Researcher: The target is a DUF2007 domain-containing protein from Clostridia incertae sedis, with this sequence: MLYCPRCSLLAEGTCPQCGGKVREPRENDPVLFARTDALHAAMLEPLLEEEQIPSSRGATVGAAFAMDGGMPMEEIRLYVPYGAYARALELLETIEGAPADEP

The starting design is a 90-residue minibinder: NNPLSRRTKREKQKMLEILRIAAIFISRNMERVKDEELKREFMEAFDEAIELYKELKNVTDEKEFEVLKKRYRALMRRVAKLIMKIKASQ

Predicted starting complex, target first:
């Protein structure tokens, strides 16, 4: 597993987003771990904080302004240090797998 | 004229939308909880979401908004922990 420092993405070869060079990830490298909605982000951030995992949001891109019809308006991108990536994914799966949206 | 800043007004509107969605989310998860104690905790979170929505909708003071924002963050934490409890009980 390699890391694109330009895009903050984990990759197996070249960066899937920019095609650029990748390197070994370092413990404190910020890694994109979630593309989610505003509610799930609002729930994930305090969970990460409780486990002393710093997190941040990526800059909002213009496409988020086009949502209408009652759908979530904004894609939220969340980043954590690589050392916490596996745990952050576990929390994400738990929160997004909750039965609220299932039959 | 609302004395809140434009930035605060935008933040308030986002929080109101999230609270509306959160109330539905809490209610849906509560329906599938079998443990009575956990169900009661979901009911309490739902009631807080409704109450906070009402207070936030009517706020006009920046200082009061900051107090409501702290309650909002506490509510989101509480909902997240309730979801974690459902997972732990499976």
């Amino acid at each position: 597993m390699l890391y694109c420092p330009r895009c903050s993405l984990l990759a197996e070869g070249t960066c899937p987003q920019c095609g650029g060079k990748v390197r070994e990830p370092r413990e404190n490298d910020p890694v994109l771990f979630a593309r989610t909605d505003a509610l799930h982000a609002a729930m994930l951030e305090p969970l990460l904080e409780e486990e002393q995992i710093p997190s941040s949001r990526g800059a909002t891109v213009g496409a988020a302004f086009a949502m209408d019809g009652g759908m979530p308006m904004e894609e939220i991108r969340l980043y954590v240090p690589y050392g916490a990536y596996a745990r952050a994914l576990e929390l994400l799966e738990t929160i997004e797998g909750a039965p609220a949206d299932e039959p | 004229n609302n004395p809140l800043s434009r930035r605060t007004k935008r933040e308030k509107q986002k929080m109101l939308e999230i609270l509306r969605i959160a109330a539905i989310f809490i209610s849906r998860n509560m329906e599938r909880v079998k443990d009575e104690e956990l169900k009661r905790e979901f009911m309490e979170a739902f009631d807080e979401a409704i109450e906070l929505y009402k207070e936030l909708k009517n706020v006009t003071d920046e200082k009061e908004f900051e107090v409501l924002k702290k309650r909002y963050r506490a509510l989101m934490r509480r909902v997240a922990k309730l979801i974690m409890k459902i997972k732990a009980s499976q």

How does it sit?

Modeller: It binds through two helices. On helix 1, I18, I21 and F25 gather around target L39. Helix 3 runs along target A42, M43, P46 and L47 and reaches L91, T94 and I95. Binder K14 and K81 form salt bridges with target E74 and E50. All structures and binding effects here are computed predictions, not experimental findings.

Researcher: Binder I18 touches target A38 and L39, and binder M76 touches target A42. Does I18S+M76F improve the fit?

Modeller: No, predicted binding worsens sharply, with no reliable placement of the binder. Serine may strip away hydrophobic contact, or phenylalanine may crowd target A42; the pair cannot be separated.

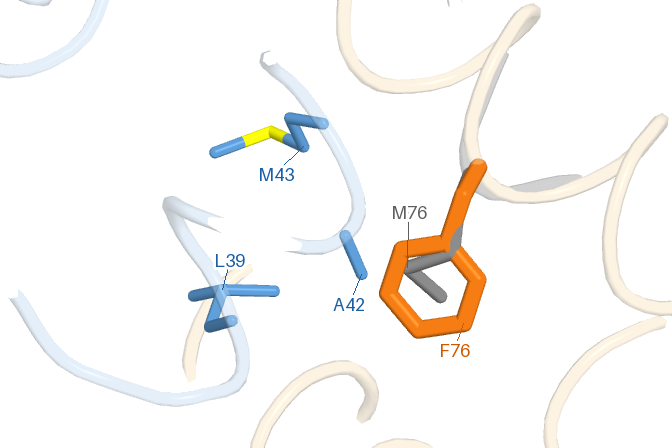
M76F near target L39, A42 and M43, with the old side chain gray, the new one orange and target residues blue. Only one of the repeated predictions is pictured each time, with dashes for its possible hydrogen bonds; some don't hold up in repeat predictions, and the text doesn't count them.

Researcher: Binder E31, on helix 1, has no stable contact with the target. Could E31K boost binding?

Modeller: No, binding likely stays level. Lysine finds no partner either, which probably explains why reversing the charge matters so little.

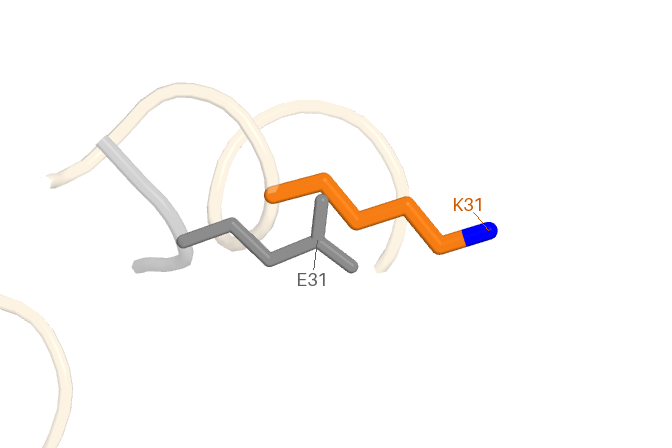
E31K, with no target residue near enough to draw.

Researcher: I18 lies against target A38 and L39, while K81 pairs with target E50. Is I18F+K81N predicted to improve on the running best?

Modeller: No, it is a large step backward, leaving the binding mode uncertain. The ring may be too bulky, and asparagine lacks the charge for a salt bridge. Either could be responsible.

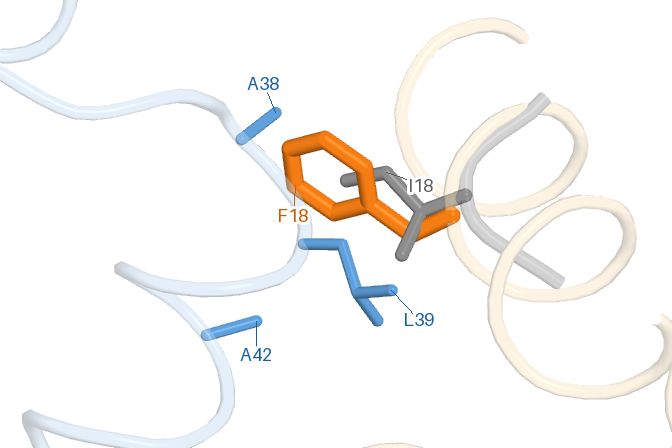
I18F beside target A38, L39 and A42, overlaid on the earlier pose.

Researcher: On helix 3, V79 touches target M43, and I86 has no lasting contact. Is V79I+I86K harmful or helpful?

Modeller: Neither; it is predicted to be roughly neutral. Isoleucine keeps the M43 contact and lysine gains none, so the hydrophobic core of the interface seems little changed.

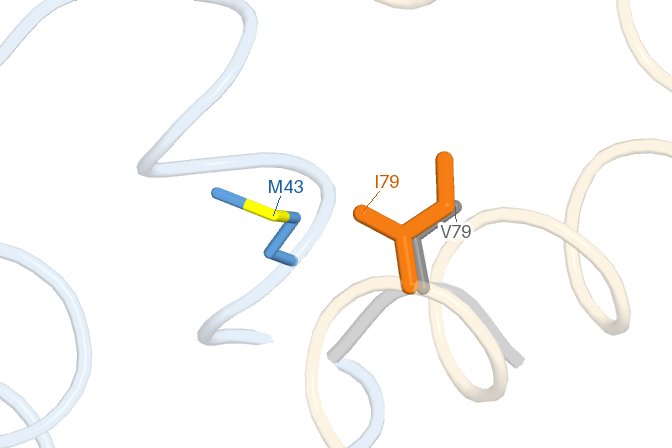
V79I beside target M43.

Researcher: Binder A80 nestles against target M43 and L47. Does A80S lose affinity?

Modeller: Yes, predicted affinity is lost. Serine keeps both contacts and adds a hydrogen bond to the M43 backbone, but binder R77 loses target P46. One hydrogen bond may not repay the cost of taking a hydroxyl out of water into such nonpolar surroundings.

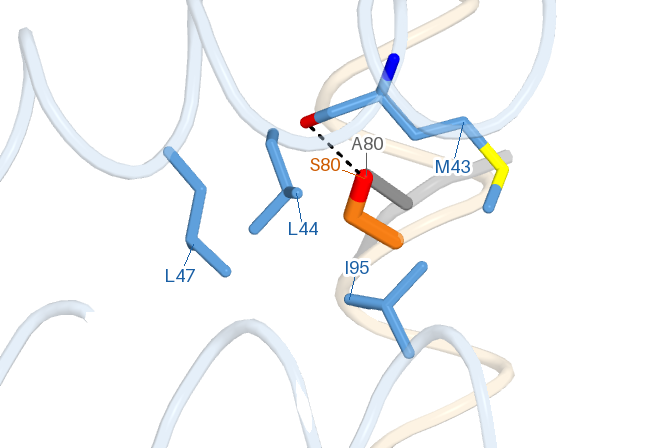
A80S among target M43, L44, L47 and I95.

Researcher: K81 both rests against target E50 and pairs with its charge. Up, down or flat: binding after K81L?

Modeller: Down, in the prediction. Leucine only grazes target L47. Binder R77 takes up a salt bridge with E50, but that apparently cannot replace the lysine's.

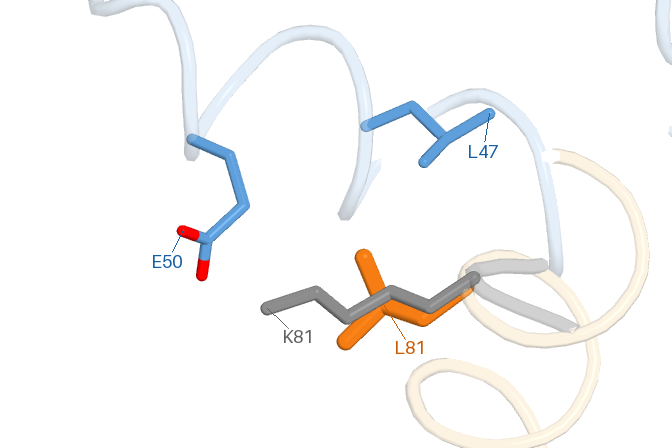
K81L near target L47 and E50.

Researcher: M76 meets target A42, and K81 meets target E50. Does M76Y+K81T improve complementarity?

Modeller: No, modelled binding is far worse, and no dependable complex emerges. Threonine cannot make the salt bridge, and tyrosine may not fit against the target helix. Both variants with a ring at 76 fare badly, though each carries another substitution.

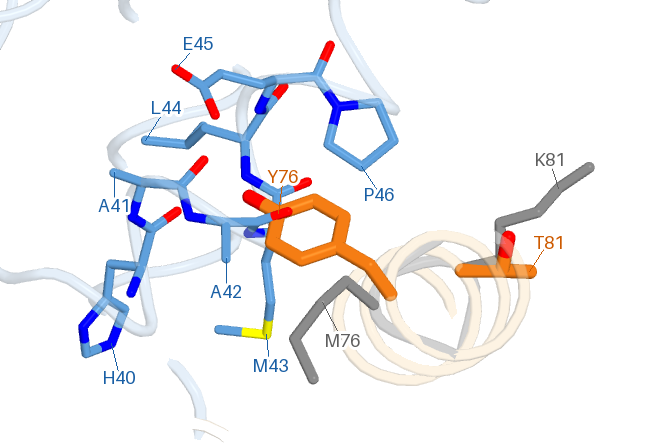
M76Y+K81T with target H40 through P46, overlaid on the earlier pose.

Researcher: Binder N29 touches target P99, and binder M84 contacts target L47, L91 and T94. Could N29Q+M84S strengthen binding?

Modeller: No, it likely weakens it greatly, and the binder's position becomes unclear. I suspect serine is too short and polar to span the patch that methionine covers, but N29Q may contribute.

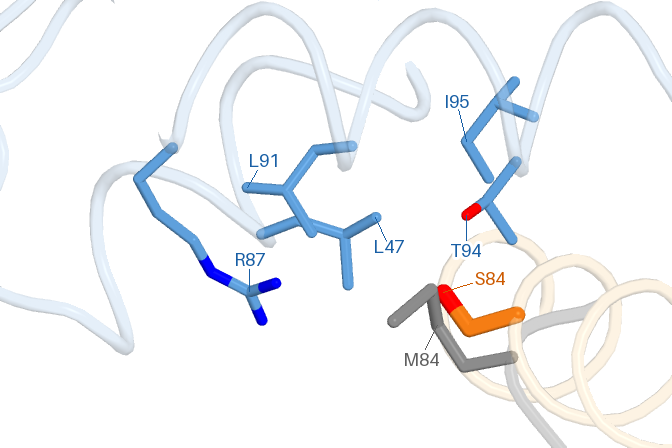
M84S near target L47, R87, L91, T94 and I95, overlaid on the earlier pose.

Researcher: Y72, on helix 3, only brushes target A42. Is Y72H expected to beat the running best?

Modeller: Yes, it is a predicted improvement and becomes the running best. Histidine makes no consistent target contact, and binder N29 loses target P99, so the contacts do not explain the gain.

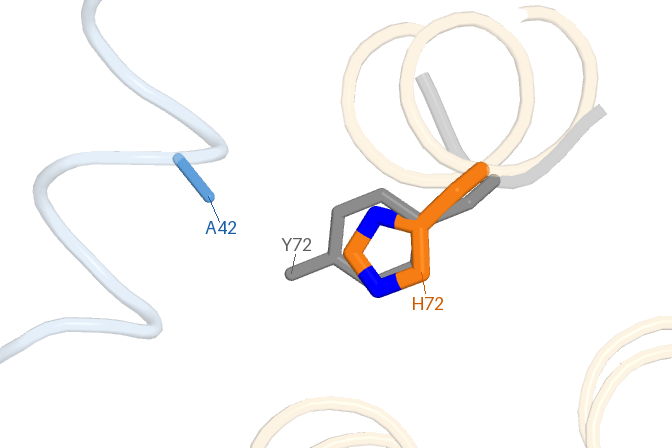
Y72H near target A42.

Researcher: Next door, binder R73 just skims target P46. Is adding R73W harmful or helpful?

Modeller: Helpful, by prediction, and it is carried forward with Y72H. Tryptophan lies across target E45, P46 and E49 and hydrogen-bonds to E49. Binder I18 and F25 also pick up target A42 and A100. The indole probably suits this mixed surface: its broad face covers proline and the glutamates' carbon stems, while its NH can serve a polar partner.

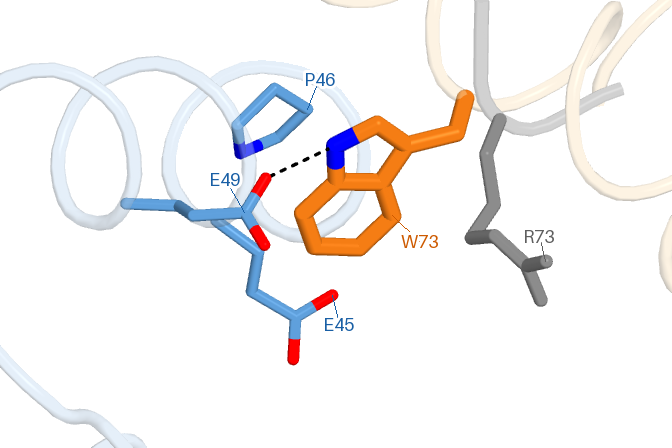
R73W with target E45, P46 and E49.

Researcher: Binder I83 sits against target I95 and A98. Does I83Y cost affinity?

Modeller: Yes, predicted affinity falls. Tyrosine touches target M43 and I95, and the binder shifts. Binder M84 gains target I95 and K87 hydrogen-bonds to the target T94 backbone, but binder V79, F25 and R32 lose target M43, A100 and P99, respectively. The larger ring seems to fit only by displacing its neighbours.

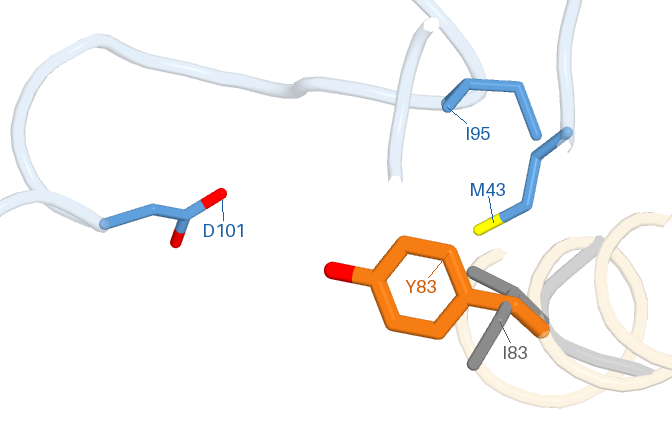
I83Y near target M43, I95 and D101, with the old binder overlaid on the new pose.

Researcher: R10, on helix 1, has no persistent target contact. Up, down or flat after R10Y?

Modeller: Flat, as modelled. Tyrosine also stays unengaged, and an aromatic ring presumably offers little without a surface to cover.

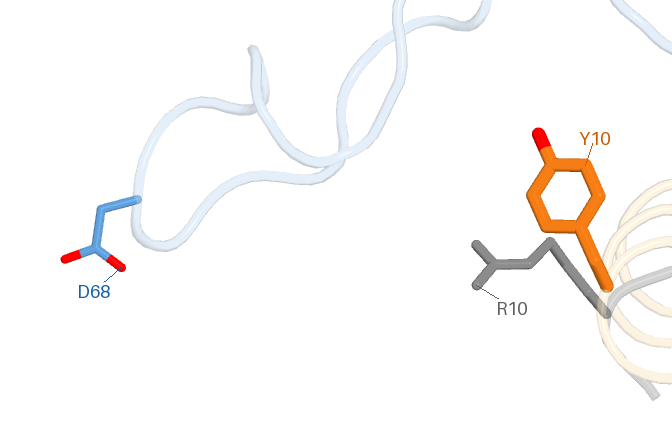
R10Y near target D68.

Researcher: Back to A80, tucked against target M43 and L47. Does A80Y make a better fit?

Modeller: No, predicted binding worsens severely, with no trustworthy arrangement of the two chains. Space that suits a methyl group probably cannot hold a phenol ring.

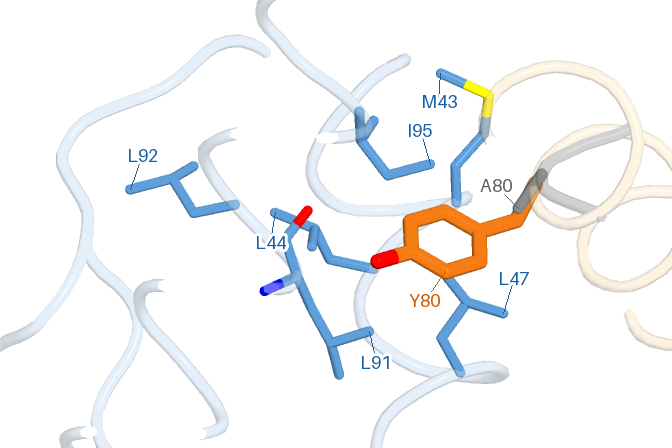
A80Y amid target M43, L44, L47, L91, L92 and I95, overlaid on the earlier pose.

Researcher: K81 still forms its salt bridge with target E50. Could K81T alone boost binding?

Modeller: No, it likely reduces binding. The bridge disappears, and threonine scarcely reaches target L47. Since leucine also does worse here, lysine's reach and positive charge appear to matter.

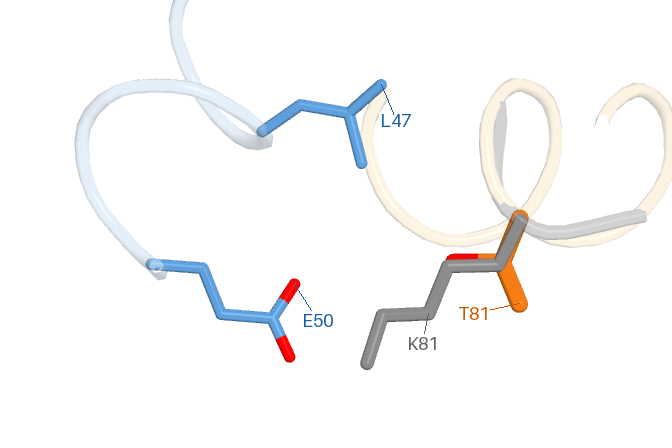
K81T near target L47 and E50.

Researcher: Binder N29 now lightly brushes target A98, P99 and A100, and binder R77 contacts target P46. Is N29H+R77L predicted to improve on the running best?

Modeller: Yes, it is a predicted step forward, and both substitutions are kept. Histidine remains marginal beside target A98 and P99, while leucine contacts target P46, L47 and E50. Binder F25, R32 and I83 lose contacts with the target's terminal loop. Leucine's wider hydrophobic coverage is a plausible cause, but neither substitution appears alone.

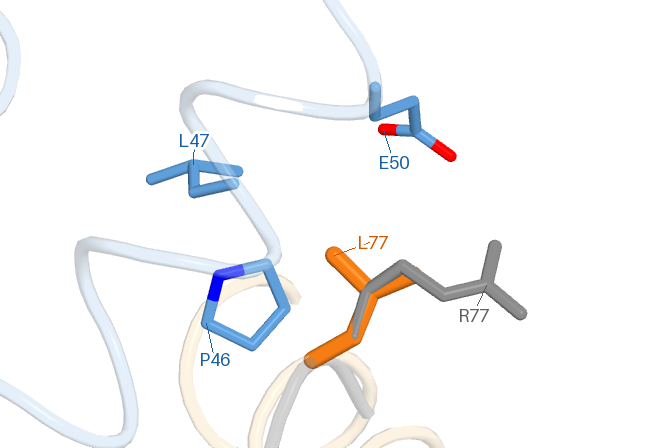
R77L with target P46, L47 and E50.

Researcher: A80 adjoins target M43 and L47. Is A80I harmful or helpful?

Modeller: Very harmful in the prediction, with no convincing docking. Isoleucine is nonpolar but branched and much larger. Together with serine and tyrosine, it suggests this position needs both small size and nonpolar character.

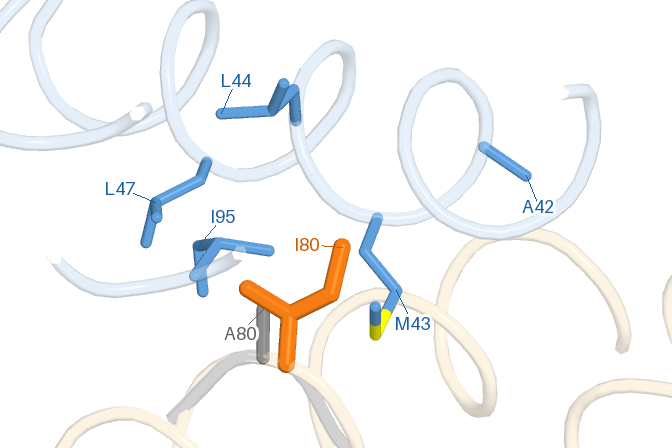
A80I among target A42, M43, L44, L47 and I95, overlaid on the earlier pose.

Researcher: Which design is best overall?

Modeller: The one carrying N29H+Y72H+R73W+R77L. It is predicted to bind far better than the start, with a confidently modelled interface. Its sequence is: NNPLSRRTKREKQKMLEILRIAAIFISRHMERVKDEELKREFMEAFDEAIELYKELKNVTDEKEFEVLKKRHWALMLRVAKLIMKIKASQ

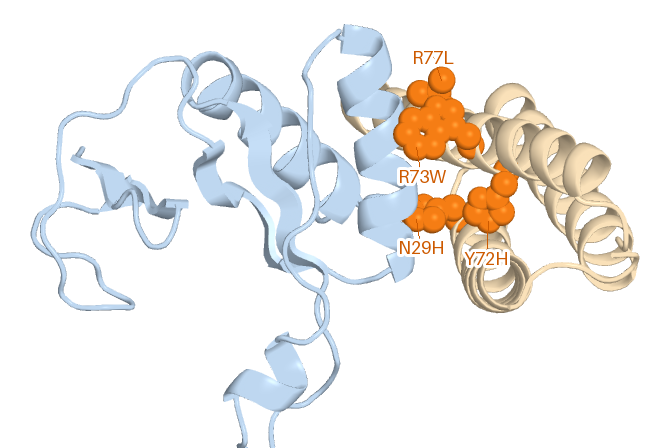
The final complex, with the target pale blue, the binder pale orange and side chains that differ from the start as orange spheres.

Researcher: What does this target want from a binder?

Modeller: The predictions favor hydrophobic coverage of the target helix running from A38 to E50, with polar partners for its glutamates. Binder I18, I21 and F25 cover target A38, L39, A42 and M43. On helix 3, M76 and V79 meet target A42 and M43, while I83, M84 and K87 extend to target L91, T94 and I95.

They favor alanine at binder position 80, lysine at 81 for target E50, and tryptophan at 73 over target P46 and E49. Histidine at 72 helps for unclear reasons, and leucine at 77 is favored together with histidine at 29.

They argue against bulk or polarity at 80, tyrosine at 83, and losing the charge at 81. Replacing I18, rings at 76 and serine at 84 also look risky, though that evidence comes only from paired substitutions. The changes at 10, 31 and 86, which make no lasting target contact, bring no predicted gain.